Interviewer: A phenylalanine sits on a strand at this site, near a helix and several glutamates. The target is Immunity protein 50 from Thermoactinomycetaceae, possibly just one domain of it, and the binder is a nanobody.

Target: MDYLEMKGLIRSLDYIFDIHFHIDMPYQGLHDPETTPIVDLKGLFLEENRKYEAHIRFIGVGGFYINGFWHGNSPTLDLIDRGEEGWEQRYELDDVEGDIQLYCDKVEVISVKESEILIEKGIIDTKQ

Starting nanobody: QVQLVESGGGLVQPGGSLRLSCAASGFTDPGVAMGWFRQDPGKEREFVAALSFITDRPAYADSVKGRFTISRDNAKNTLYLQMNNPKPEDTAVYYCARATSRGRMDRPEYYDYWGQGTQVTVSS

How do they meet?

Designer: That residue is the target's Phe45, and the nanobody's CDR2 lies against it. CDR1 meets the helix around target Leu4 and Gly8, while CDR3 reaches target Ser12 and Glu48. Numbering is sequential along each chain, with no antibody scheme. Every structure, gain and loss here is computed, not measured.

Interviewer: Is T100S likely to strengthen binding?

Designer: No, it probably weakens it greatly, and no reliable pose emerges. Thr100 in CDR3 has no stable contact with the target, so contacts don't explain this. Its methyl group may help shape the loop.

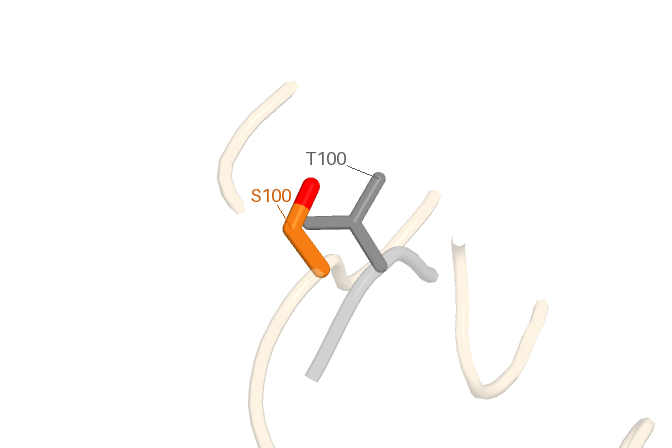
T100S, with no target residue near enough to draw; close-ups show old side chains in gray, new ones in orange and target residues in blue. Each close-up shows one of several predicted models, with close polar atoms joined by dashes; a bond that most other predictions lack is treated as absent in the text.

Interviewer: Does F53I+I54L undermine what the running best already does well?

Designer: Yes, severely, in the prediction. In CDR2, Phe53 rests against target Glu5, and Ile54 against target Leu9 and Phe45. The mutant cannot be placed with confidence, and this pair alone doesn't tell us which replacement is responsible.

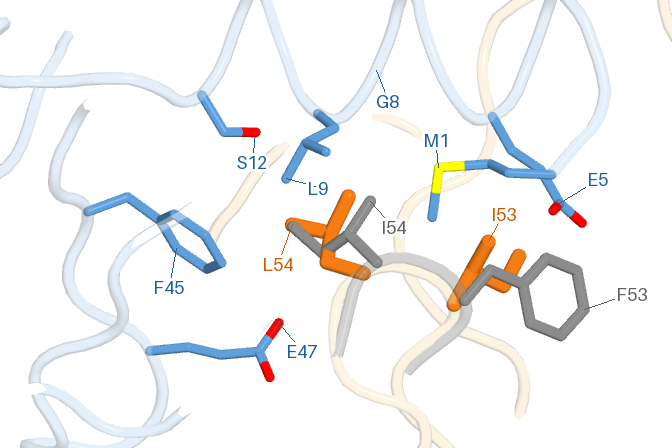
F53I+I54L, with target Glu5, Leu9 and Phe45.

Interviewer: What happens to affinity with R102W?

Designer: Predicted affinity falls sharply. Arg102 in CDR3 forms a salt bridge with target Asp14 and a hydrogen bond to the backbone of target Ser12. Tryptophan yields no dependable pose, perhaps because its rigid bulk suits this polar spot poorly.

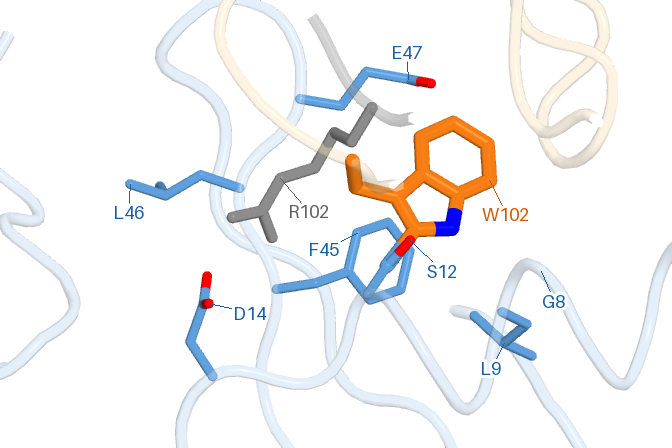
R102W, with target Ser12, Asp14 and Leu46.

Interviewer: Is I54Y likely to strengthen binding?

Designer: No, it probably makes it far weaker, and the pose becomes uncertain. The nonpolar patch at target Leu9 and Phase-neighbouring Phe45 accommodates Ile54, but may lack room for a ring with a hydroxyl.

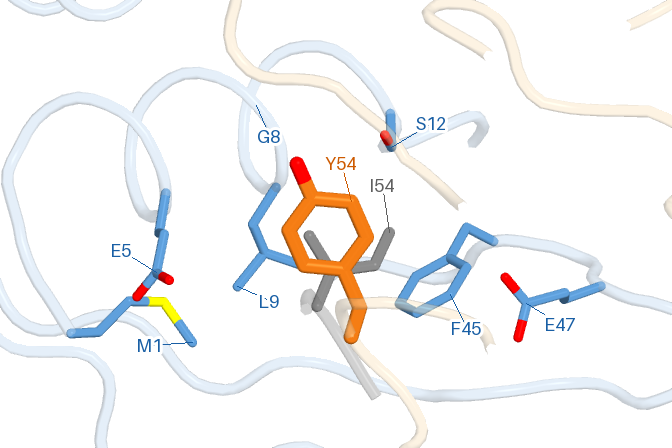
I54Y, with target Leu9 and Phe45.

Interviewer: Does F27M+R102N undermine the running best?

Designer: No, it is predicted to build on it, and becomes the running best. In CDR1, Met27 only grazes target Leu4, as Phe27 does. Asn102 gives up arginine's salt bridge and hydrogen bond, instead resting against target Ser12 and hydrogen-bonding to the backbone of target Leu46. The binder's Met105 also gains contact with target Glu47. A compact amide may suit that backbone, but neither replacement is tested alone.

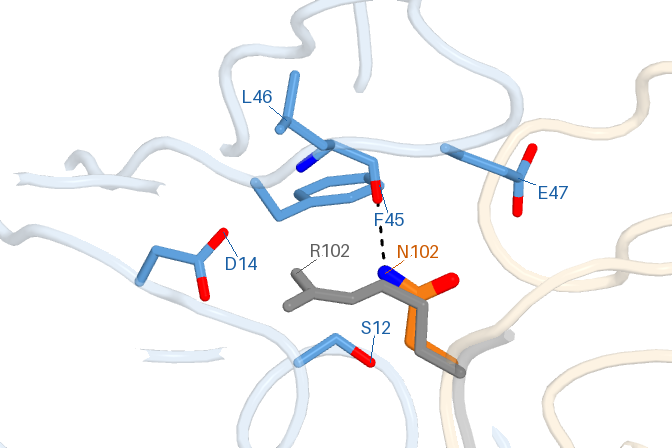
R102N, with target Ser12, Asp14 and Leu46.

Interviewer: What happens to affinity with P30G+T55V?

Designer: Computed affinity falls. Pro30 in CDR1 leans on target Lys7 and Arg11, whereas glycine only skims the helix. Val55 in CDR2 keeps threonine's contacts with target Phe45, Glu47 and Tyr52, but has no hydroxyl to bond to Glu47. The binder's Gly31 loses its backbone hydrogen bond to target Leu4, and Met105 its Glu47 contact. Binder Gly103 gains backbone hydrogen bonds to target Glu47 and Glu48, and binder Lys76 settles against target Glu5, apparently without compensating. Either replacement could be responsible.

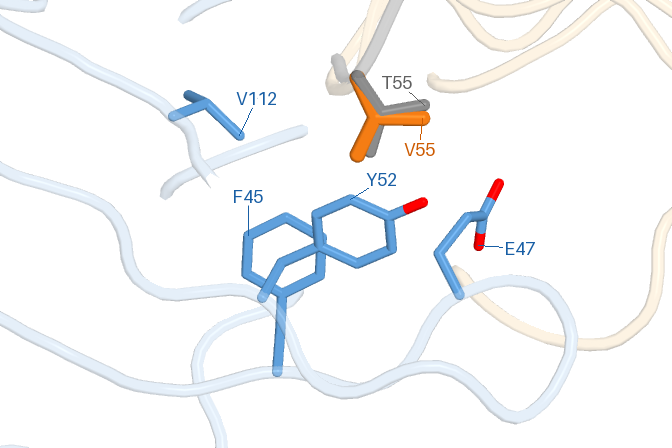
T55V, with target Phe45, Glu47 and Tyr52.

Interviewer: Is R98W likely to strengthen binding?

Designer: No, it probably weakens it substantially. Neither side chain at this CDR3 position holds a lasting target contact. Yet the binder again loses Gly31's bond to target Leu4 and Met105's contact with target Glu47, suggesting that tryptophan disturbs the loops indirectly.

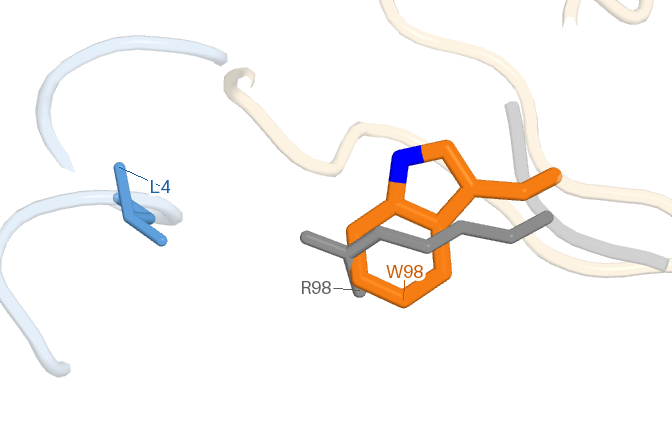
R98W, with target Leu4.

Interviewer: Does F53N+T55V undermine the running best?

Designer: Yes, it is predicted to undermine it badly, leaving no trustworthy pose. It removes both the ring lying against target Glu5 and the hydroxyl bonded to target Glu47. Either loss, or both, may matter.

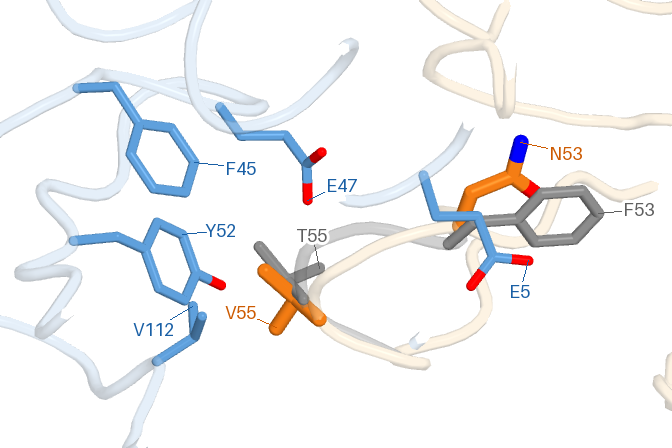
F53N+T55V laid onto the earlier design's pose, with target Glu5, Phe45, Glu47 and Tyr52.

Interviewer: What happens to affinity with D29F?

Designer: Modelled affinity drops steeply. Asp29 in CDR1 just brushes target Leu4, and phenylalanine finds no consistent contact. So small a contact change hardly explains the drop, though aspartate may support the loop's shape.

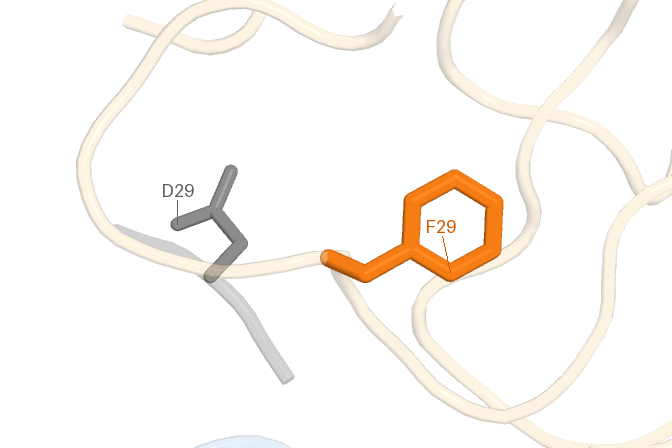
D29F, with the old binder laid onto the new pose and no target residue near enough to draw.

Interviewer: Is T28L likely to strengthen binding?

Designer: No, it probably weakens it. Threonine and leucine at this CDR1 position both make only glancing contact with target Leu4. The larger nonpolar side chain gains nothing visible, and the contacts leave the decline unexplained.

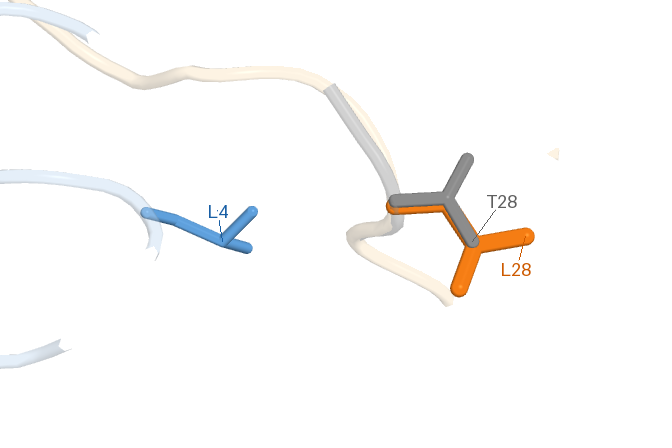
T28L, with target Leu4.

Interviewer: Does S52D undermine the running best?

Designer: Yes, heavily, by prediction, and no convincing pose remains. Ser52 in CDR2 hydrogen-bonds to target Glu47. Aspartate would replace that donor with a negative charge beside another, so repulsion is a plausible cause.

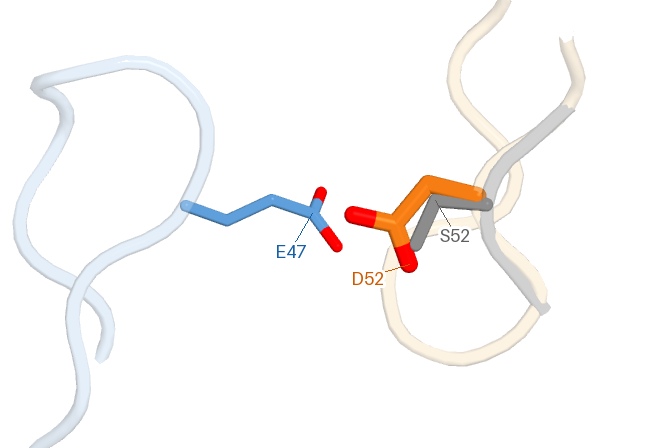
S52D laid onto the earlier design's pose, with target Glu47.

Interviewer: What happens to affinity with F53Y+I54V?

Designer: Predicted affinity falls a long way. Tyr53 only skirts target Met1 and Glu5, where phenylalanine sits firmly against Glu5. Val54 still meets target Leu9 and Phe45, with one carbon fewer. The added hydroxyl may displace the ring, or valine may fill the patch less well, and the two effects can't be separated.

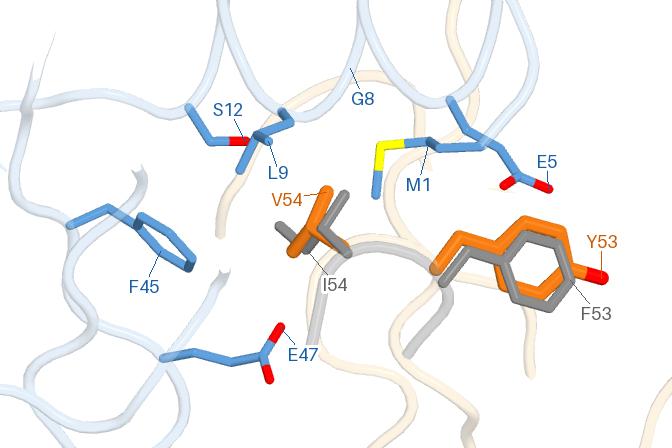
F53Y+I54V, with target Met1, Glu5, Leu9 and Phe45.

Interviewer: Is I54L likely to strengthen binding on its own?

Designer: Yes, likely, and it joins the running best. Leu54 keeps isoleucine's contacts with target Leu9 and Phe45, while the binder's Arg57 gains one with target Tyr52. Branching farther from the backbone may fit the patch better. This points to F53I as the trouble in the earlier pair, although positions 27 and 102 have changed since.

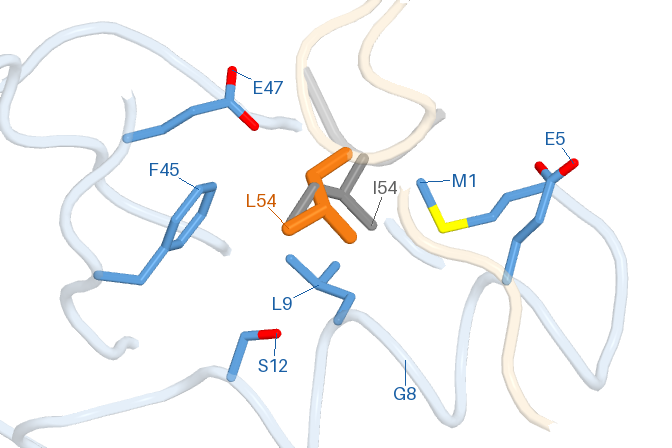
I54L, with target Leu9 and Phe45.

Interviewer: Does L54K undermine the running best?

Designer: Yes, the modelled loss is large, with no settled pose. Lysine would bring a charge to target Leu9 and Phe45, which probably can't repay the cost of stripping its water away.

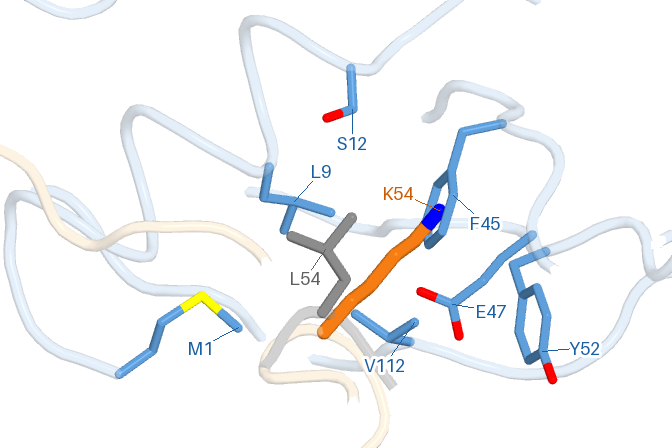
L54K laid onto the earlier design's pose, with target Leu9 and Phe45.

Interviewer: What happens to affinity with T55K?

Designer: Computed affinity plunges, and the pose is unresolved. Thr55 fits among target Phe45, Glu47 and Tyr52 while hydrogen-bonding to Glu47. Lysine could in principle pair with that glutamate, but it may be too long for the space.

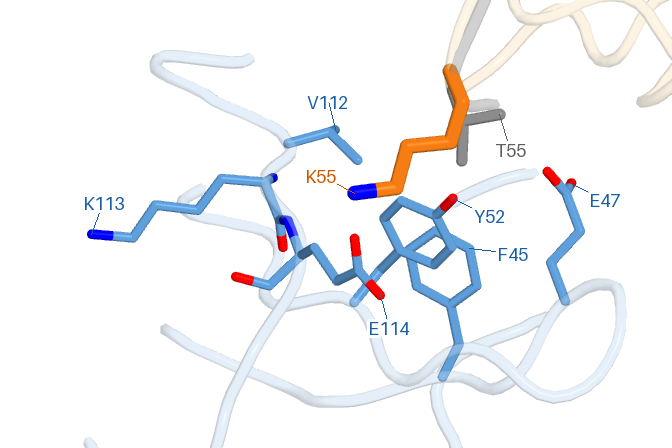
T55K laid onto the earlier design's pose, with target Phe45, Glu47 and Tyr52.

Interviewer: Is G31L likely to strengthen binding?

Designer: Yes, likely, and it is carried forward. Leu31 in CDR1 retains glycine's backbone hydrogen bond to target Leu4 and adds side-chain contact with Leu4 and Glu5. The framework's Lys76 loses its salt bridge to target Glu5, but covering more of the helix seems to outweigh that.

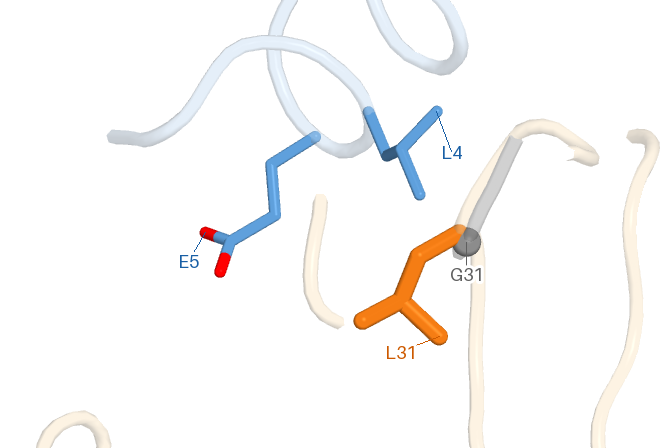
G31L, with target Leu4 and Glu5.

Interviewer: Which design comes out best overall?

Designer: The one carrying F27M+G31L+I54L+R102N. It is predicted to bind far better than the start, with a confidently modelled interface.

Final nanobody: QVQLVESGGGLVQPGGSLRLSCAASGMTDPLVAMGWFRQDPGKEREFVAALSFLTDRPAYADSVKGRFTISRDNAKNTLYLQMNNPKPEDTAVYYCARATSNGRMDRPEYYDYWGQGTQVTVSS

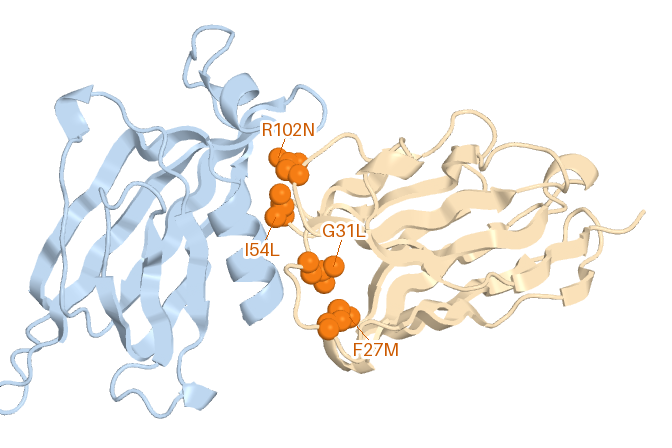
The final complex, with the target in pale blue, the binder in pale orange and side chains that differ from the start as orange spheres.

Interviewer: What does this target want from a binder?

Designer: The predictions favor nonpolar cover for its helix: Pro30 against target Lys7 and Arg11, Leu31 against Leu4 and Glu5, Val32 against Gly8, and Phe53 against Glu5, which also forms a salt bridge with framework Arg72. At target Leu9 and Phe45, they favor a medium aliphatic side chain at binder position 54, with leucine the best tried.

Around target Glu47, they favor small hydroxyl donors, the binder's Ser52 and Thr55. In CDR3, Asn102 bonds to the backbone of target Leu46 and Met105 holds target Glu48, though asparagine's benefit is seen only together with Met27.

They disfavor charge at binder positions 52, 54 and 55, tyrosine at 54 and tryptophan at 102. Every mutant replacing Phe53 also fares badly, though each carries a second replacement. Finally, they favor keeping Thr28, Asp29, Arg98 and Thr100, since replacing these lowers predicted binding even though they have little or no contact with the target.